# Swapping side chains on a minibinder for a Chlorella rhodanese domain

Our target was a rhodanese domain-containing protein from the Chlorella clade, possibly just one domain of the full protein. The site lay where helix and strand residues formed a hydrophobic surface, with charged side chains and loops around it.

The target sequence was: MSTTAAVGLLAPARVKALLRGAEGGEDKVLVIDVRDSDFAGGHIRGAVNIAAETFCDDNRVDELVALCQGMDTVVLHCFLSQQRGPFCAQRLAERMEEAGGAHPEVCVMAGGWRRFRRELKEDDYDLVEDYVD

The starting design, an 85-residue minibinder, was: GESREERRRRERERRERMARRLRNLEIDDIMFRVAAALIARRLGRRVSEEEIREAFRENADRLARSGGLPEMVEPLVEYLRRKRQ

Backbone model:
């Protein structure tokens, strides 16, 4: 499936802004890191790691749809956000639309973990966990 | 789109499915990991797997009525804070 319905694209700087949003705003952003064997080396703090193959199972994706109710934004990414991230985001967005009702904005983080890591500044290291130089 | 009645029925079915799984401690790894991460963030401390499972079990009906992650996490955080009194 190559259709991308209602999936946004966010630069790492925008994702950082969401994570540092107004008081309480961070509770409305969920980051899903879909890496698998390439997960080592650090990740966004508070992100949940759900390997991309999980998104091939309709029942599993529907469980995520239910869990994401009440969120404002769900951000997905892999290492580069060129294949796995967009695939997972599209699957999630499609199932959310099929479920009906209000749902969060589903976005891909451009450049994935590699770009997010590369763009970290001295004051940004509280946004990551298990980081390895 | 979808009628109001159709939406209510689908919501009820989803809620019942979730409550049944929680009461039987059939918590899949995705729900568990997401909830655990958010709960620990809210409490500001590590929370054991046992504590999380107990919180789910003891609050299953309330959790099944939740509208989503923020509403699901709040009762669990409240429960766990009270246990530390």
């Amino acid at each position: 499936m190559s259709t991308t319905a209602a999936v946004g694209l966010l630069a790492p700087a925008r994702v950082k802004a969401l994570l540092r949003g107004a008081e309480g705003g961070e509770d409305k952003v969920l980051v899903i890191d879909v890496r698998d064997s390439d997960f080592a080396g650090g990740h966004i703090r508070g992100a949940v790691n759900i390997a991309a193959e999980t998104f091939c199972d309709d029942n599993r994706v529907d469980e995520l749809v239910a869990l994401c109710q009440g969120m404002d934004t769900v951000v997905l990414h892999c290492f580069l956000s060129q294949q796995r991230g967009p695939f997972c985001a599209q699957r999630l967005a499609e199932r959310m639309e099929e479920a009906g009702g209000a749902h969060p904005e589903v976005c891909v983080m451009a450049g994935g973990w590699r770009r997010f890591r590369r763009e970290l500044k001295e004051d940004d290291y509280d946004l990551v966990e298990d980081y390895v130089d | 789109g979808e009628s109001r009645e159709e939406r209510r029925r689908r919501e009820r079915e989803r809620r019942e499915r979730m409550a049944r799984r929680l009461r039987n401690l059939e918590i899949d790894d995705i729900m568990f990991r997401v909830a655990a991460a958010l709960i620990a963030r809210r409490l500001g401390r590590r929370v054991s797997e046992e504590e999380i499972r107990e919180a789910f079990r003891e609050n299953a009906d309330r959790l099944a009525r939740s509208g989503g992650l923020p509403e699901m996490v709040e009762p669990l955080v409240e429960y766990l804070r009270r246990k530390r009194q």

Every structure and binding outcome here came from prediction, and none was measured. In each round, a script made one swap in the parent sequence, meaning the best binder design up to that point.

## Round 1: R21A

We began in the binder's first helix, where Arg21 only grazed target Glu63. Introduced into the binder, R21A left the predicted affinity about the same. Alanine made no lasting contact, so the arginine had probably contributed little. The parent sequence stood.

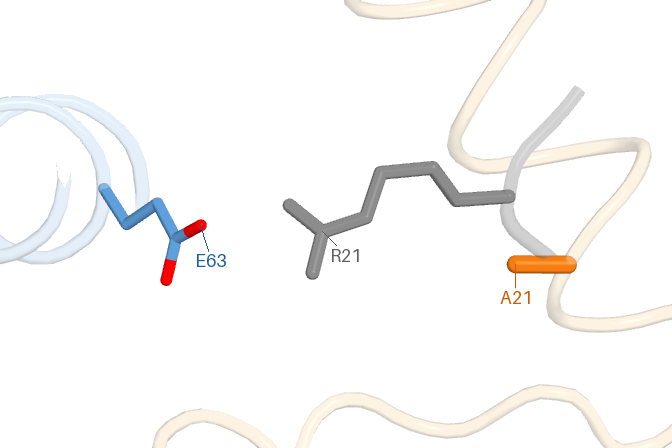
R21A near target Glu63, with the old side chain in gray, the new one in orange and the target residue in blue. The close-ups each come from a single predicted structure, whose polar contacts are dashed; the description keeps to bonds found in a majority of the models.

## Round 2: M31Y

Met31, in the binder's second helix, rested against target Leu67. Relative to the parent sequence, M31Y made the modelled interaction neither stronger nor weaker. Tyrosine also lay on Leu67, while binder Ala37 reached target Gly46 and binder Arg42 formed a salt bridge with target Asp27. The extra contacts brought no evident benefit, and methionine stayed.

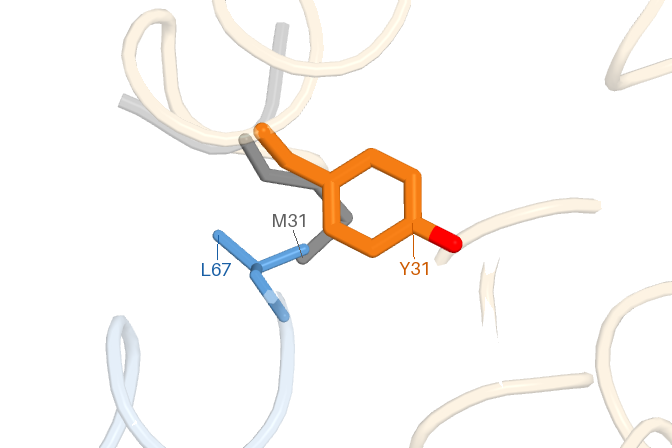
M31Y beside target Leu67.

## Round 3: D28E

Binder Asp28 sat in a loop, salt-bridged to target Arg60 but close to the like charge of target Glu63. With D28E, the design was predicted to be on par with the parent sequence. Glutamate only brushed Arg60 and was clear of Glu63, so perhaps the lost attraction and lost repulsion cancelled. The swap was not kept.

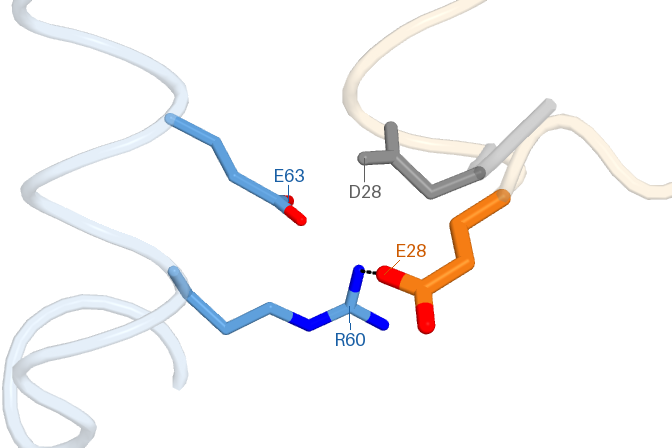
D28E with target Arg60 and Glu63.

## Round 4: E2D

Glu2, in the loop at the binder's amino terminus, had no stable partner on the target. Had E2D been adopted, the target was expected to be held about as tightly. The shorter aspartate kept the charge and found no partner either.

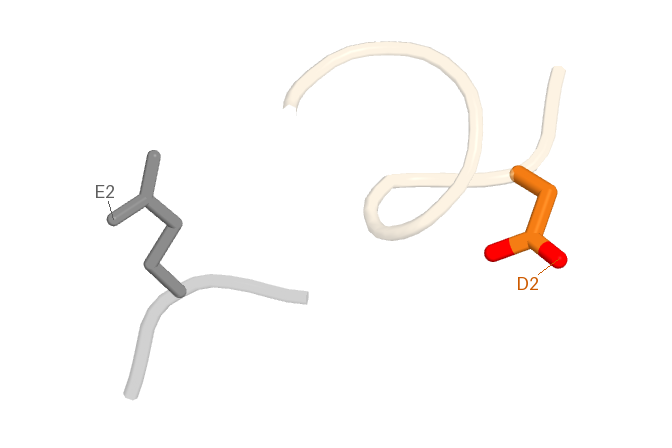
E2D, with the old binder laid onto the new pose and no target residue near enough to draw.

## Round 5: M72S

Met72, in the binder's fourth helix, made no consistent contact with the target. For M72S, the prediction was essentially no change in binding. The small, polar serine stayed out of contact too, suggesting that the interface depended little on this side chain. The parent sequence remained.

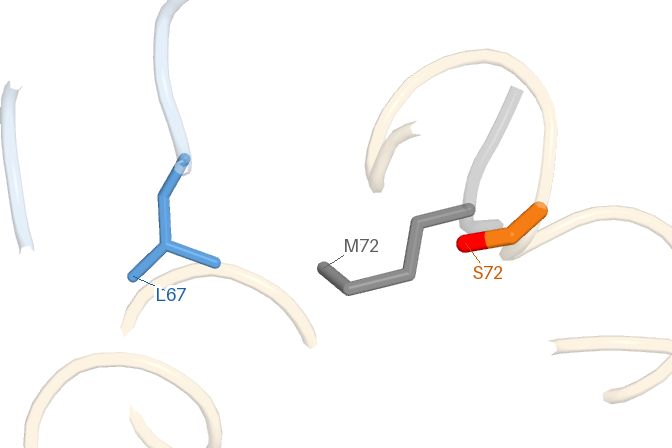
M72S with target Leu67.

## Round 6: I30L

Ile30, in the binder's second helix, lay against target Arg60 and Leu64. With I30L, computed binding came out stronger than for the parent sequence. Leucine kept those neighbours and added target Ile50 and Glu63, while binder Arg42 formed a salt bridge with target Asp27. Leucine branches farther from the backbone than isoleucine, which may have fitted it better between the target's strand and helix. This became the parent sequence.

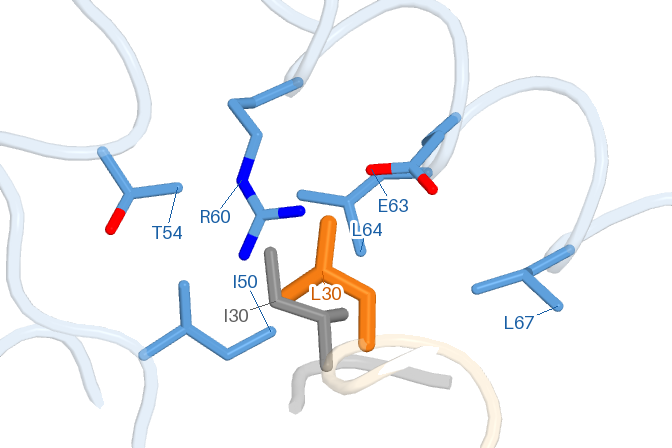
I30L among target Ile50, Thr54, Arg60, Glu63, Leu64 and Leu67.

## Round 7: P70N

Pro70, in the binder's fourth helix, now only skimmed target Gln69. Introducing P70N conserved the predicted affinity. Asparagine made glancing contacts with target Asp27, Gln69, Gly70 and Met71, while binder Arg33 and Arg41 reached target Ile50 and Val29, respectively. These additions apparently counted for little, and proline stayed.

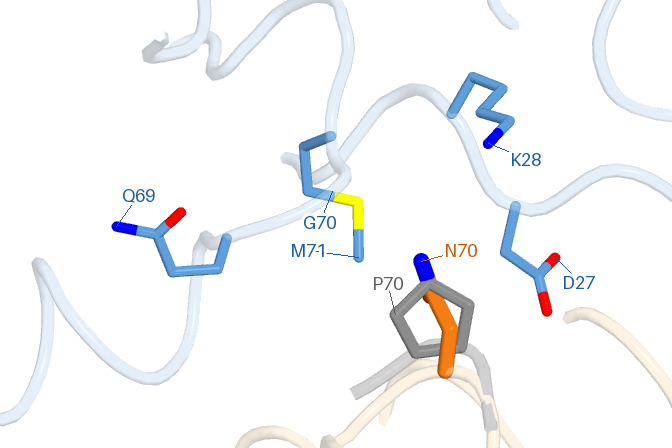
P70N near target Asp27, Lys28, Gln69, Gly70 and Met71.

## Round 8: A37D

Ala37, in the binder's second helix, sat against target Val48. Relative to the parent sequence, A37D made the predicted interaction far weaker. The complex could no longer be modelled reliably, leaving no new contacts to interpret. Plausibly, a larger, charged group could not be buried against valine where a methyl group had fitted. The swap was dropped.

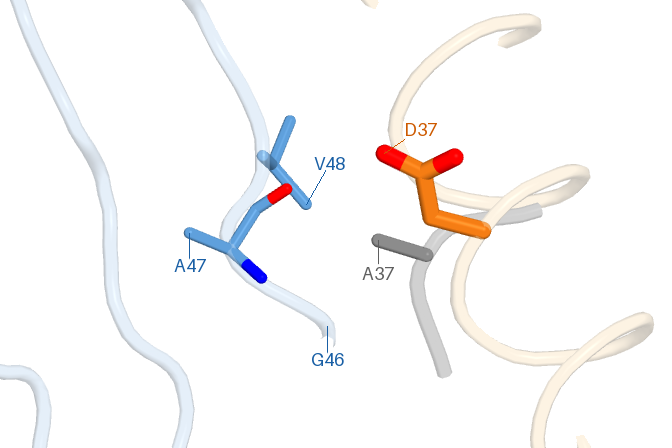
A37D with target Gly46, Ala47 and Val48.

## Round 9: D28S

Binder Asp28 still lay near target Glu63, though by now without its salt bridge to target Arg60. With D28S, the design was predicted to be a better binder than the parent sequence. Serine hydrogen-bonded to Glu63, and removing a negative charge there probably relieved repulsion.

Elsewhere, binder Arg41, Pro70 and Val73 gained packing with target Gly46, Lys28 and Asp27, respectively, while binder Arg42 and Leu69 lost theirs with target Asp27 and Leu67. The swap was carried forward.

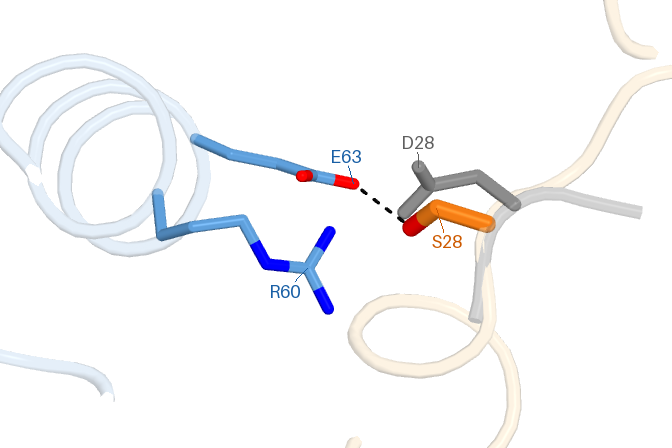
D28S with target Arg60 and Glu63.

## Round 10: P75V

Pro75, in the binder's fourth helix, had no persistent contact with the target. With P75V in place, the target was expected to be held more tightly. Valine made no steady contact either, but binder Leu69 regained target Leu67 and formed a backbone-to-backbone hydrogen bond with target Gln69. Binder Arg42 settled back onto target Asp27 as binder Val73 left it, and binder Leu38 lost target Met71.

Proline constrains the backbone and cannot donate a helical hydrogen bond, so replacing it may have helped indirectly by reseating the helix. The swap was kept.

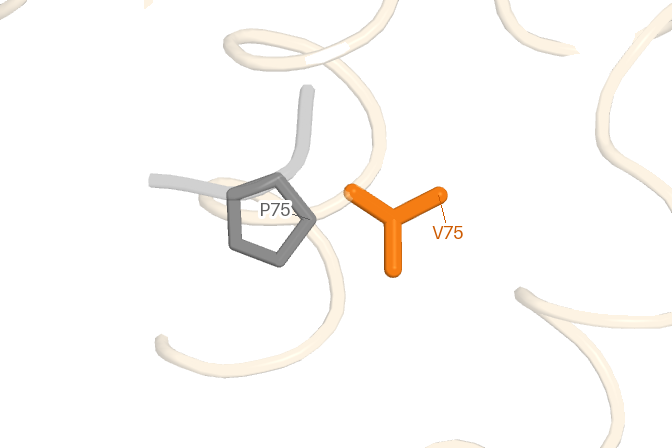
P75V, with no target residue close enough to draw.

## Round 11: G68S

Gly68, in a binder loop, lightly touched target Gln69. For G68S, the computed outcome was no real change in binding. Serine only grazed target Gln69 and Gly70, probably too faintly to matter, and glycine stayed.

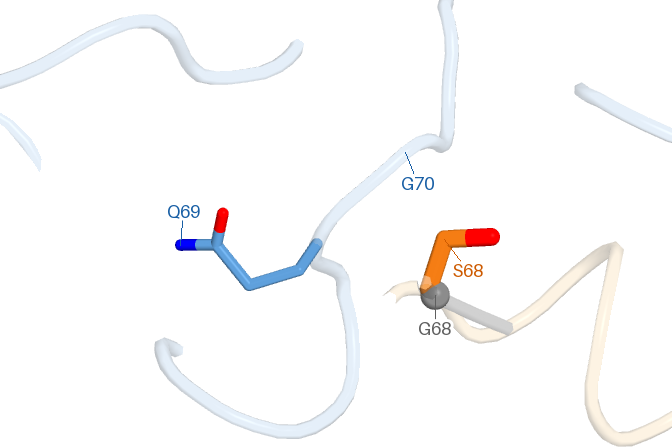
G68S beside target Gln69 and Gly70.

## Round 12: R46N

Arg46, in another binder loop, formed a salt bridge with target Glu129. With R46N, predicted binding came out about equal to that of the parent sequence. Asparagine hydrogen-bonded to the same glutamate, and the charge appeared dispensable. The swap was not adopted.

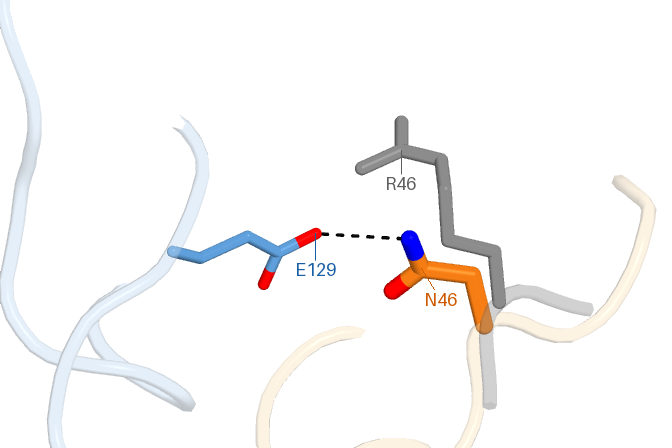
R46N with target Glu129.

## Round 13: M31E

Binder Met31 still leaned on target Leu67. Introduced into the binder, M31E improved the predicted affinity. Glutamate also lay against Leu67, presumably through its methylene groups. Since methionine, tyrosine and glutamate all made this contact, it did not explain the gain. The swap joined the parent sequence.

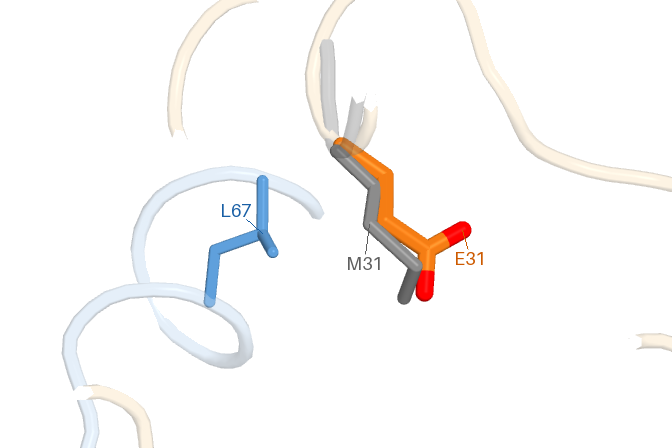
M31E beside target Leu67.

## Round 14: R41K

Arg41, in the binder's second helix, hydrogen-bonded to the backbone of target Glu26 and Val29. It also lay against target Gly46, and its own backbone hydrogen-bonded to target Arg45. Relative to the parent sequence, R41K made the modelled interaction neither stronger nor weaker. Lysine retained only the Gly46 contact, suggesting that the hydrogen bonds could be spared while the positive charge remained. Arginine stayed.

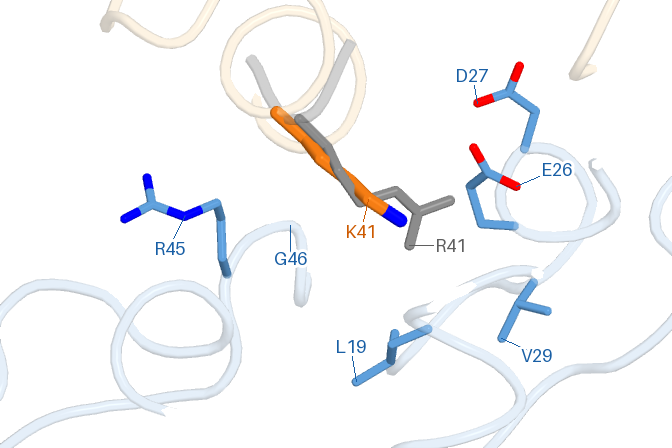
R41K among target Leu19, Glu26, Asp27, Val29, Arg45 and Gly46.

## Round 15: R41E

This swap replaced the same binder Arg41, with its links to target Glu26, Val29, Arg45 and Gly46. With R41E, the design was predicted to be a far poorer binder than the parent sequence. Glutamate touched Gly46 and Arg45, even forming a salt bridge with the latter. However, binder Arg42 lost its packing and salt bridge with target Asp27, and binder Arg46 lost its bridge to target Glu129.

Given that lysine was tolerated, the likely trouble was a negative charge near the target's acidic loop. The swap was discarded.

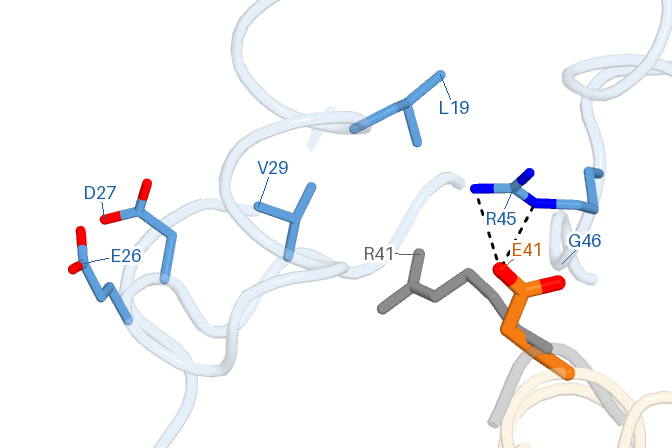
R41E among target Leu19, Glu26, Asp27, Val29, Arg45 and Gly46.

## Round 16: R46H

Binder Arg46 now formed salt bridges with target Glu129 and Asp130. Had R46H been adopted, the target was expected to be held about as tightly. Histidine made no lasting contact. Together with the asparagine result, this suggested that these bridges added little, as often happens where water competes for the charges.

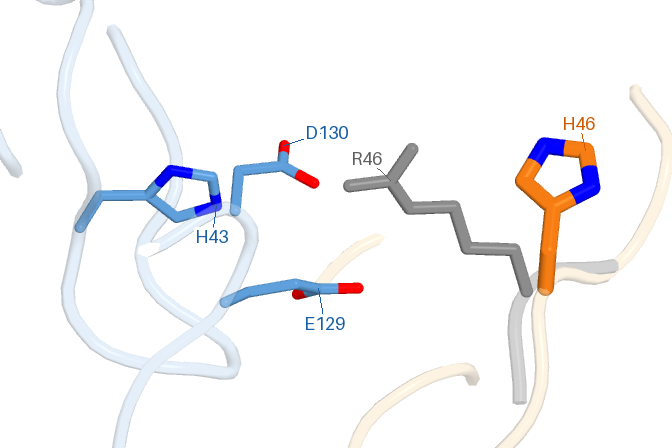
R46H near target His43, Glu129 and Asp130.

## Round 17: L69I

Leu69, in the binder's fourth helix, nestled against target Leu67 and Met71, its backbone hydrogen-bonded to that of target Gln69. For L69I, the prediction was a worse binder. Isoleucine kept all these contacts, so they offered no explanation, though branching next to the backbone may have suited the helix less well. Leucine stayed.

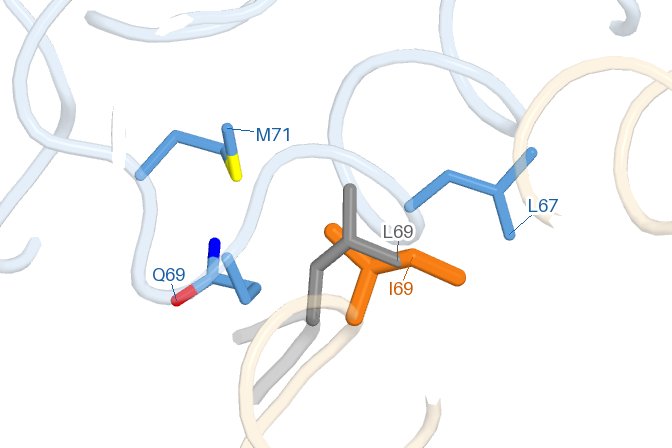
L69I with target Leu67, Gln69 and Met71.

## Round 18: S28R

Ser28, in its binder loop, hydrogen-bonded to target Glu63. With S28R, computed binding came out about level with the parent sequence. Arginine only brushed Glu63, and binder Asp29 lost its salt bridge with target Arg60. Serine's earlier gain may therefore have owed more to removing an acid than to adding a hydrogen bond. Serine was retained.

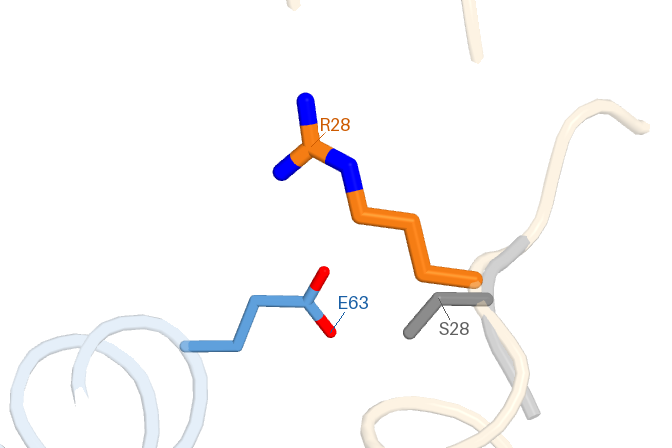
S28R beside target Glu63.

## Round 19: L38I

Leu38, in the binder's second helix, rested on the target's Leu30, a strand residue. Introduced into the binder, L38I compromised the predicted affinity. Isoleucine touched the same residue, leaving the loss unexplained by contacts, although its shape or lower helix preference might have been responsible. The swap was dropped.

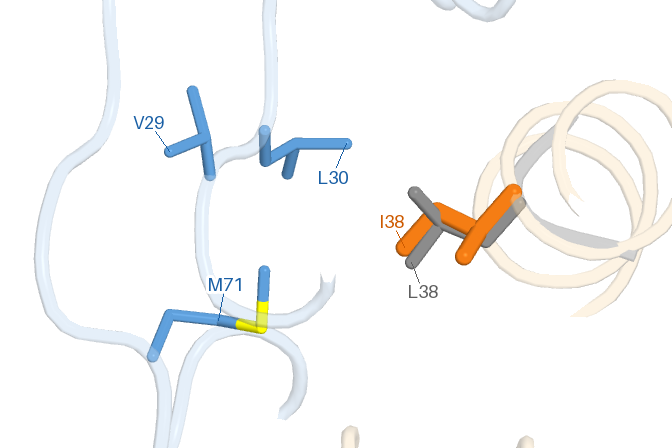
L38I near target Val29, Leu30 and Met71.

## The design with D28S, I30L, M31E and P75V

The best design overall carried these four swaps. It was predicted to bind far better than the starting design, and its interface was modelled with confidence.

Its sequence was: GESREERRRRERERRERMARRLRNLEISDLEFRVAAALIARRLGRRVSEEEIREAFRENADRLARSGGLPEMVEVLVEYLRRKRQ

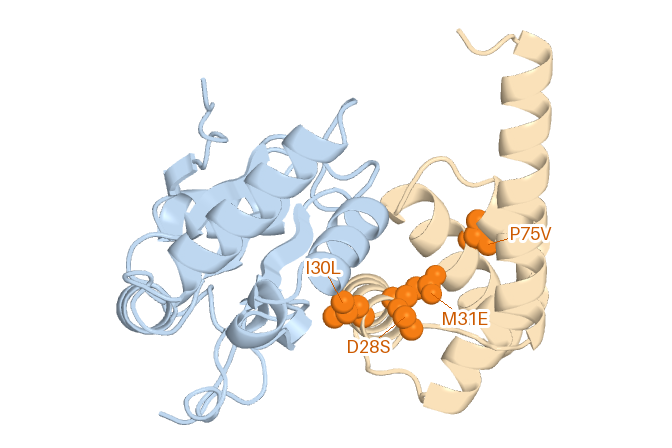
The whole final complex, with the target in pale blue, the binder in pale orange and the side chains that differ from the start as orange spheres.

## What this target wanted from a binder

The predictions favored a hydrophobic face on the binder's second helix. Binder Leu30 fitted against target Ile50, Arg60, Glu63 and Leu64, while binder Val34, a small Ala37 and Leu38 covered target Leu30 and Val48. From the fourth helix, binder Leu69 met target Leu67 and Met71. Leucine was preferred to isoleucine at binder positions 30, 38 and 69.

Around that face, the predictions favored a positive side chain at binder position 41 and a non-acidic one at 28, near target Glu63. They also favored glutamate at 31 and valine over proline at 75, for less certain reasons. Binder Asp29, Arg33 and Arg42 made polar contacts with target Arg60, Asn49 and Asp27, respectively, but like Val34 they were never swapped. Binder positions 2, 21, 46, 68, 70 and 72 tolerated the swaps tried.

Above all, the predictions argued against acidic side chains at binder position 37, facing target Val48, and at position 41, beside the target loop carrying Glu26 and Asp27.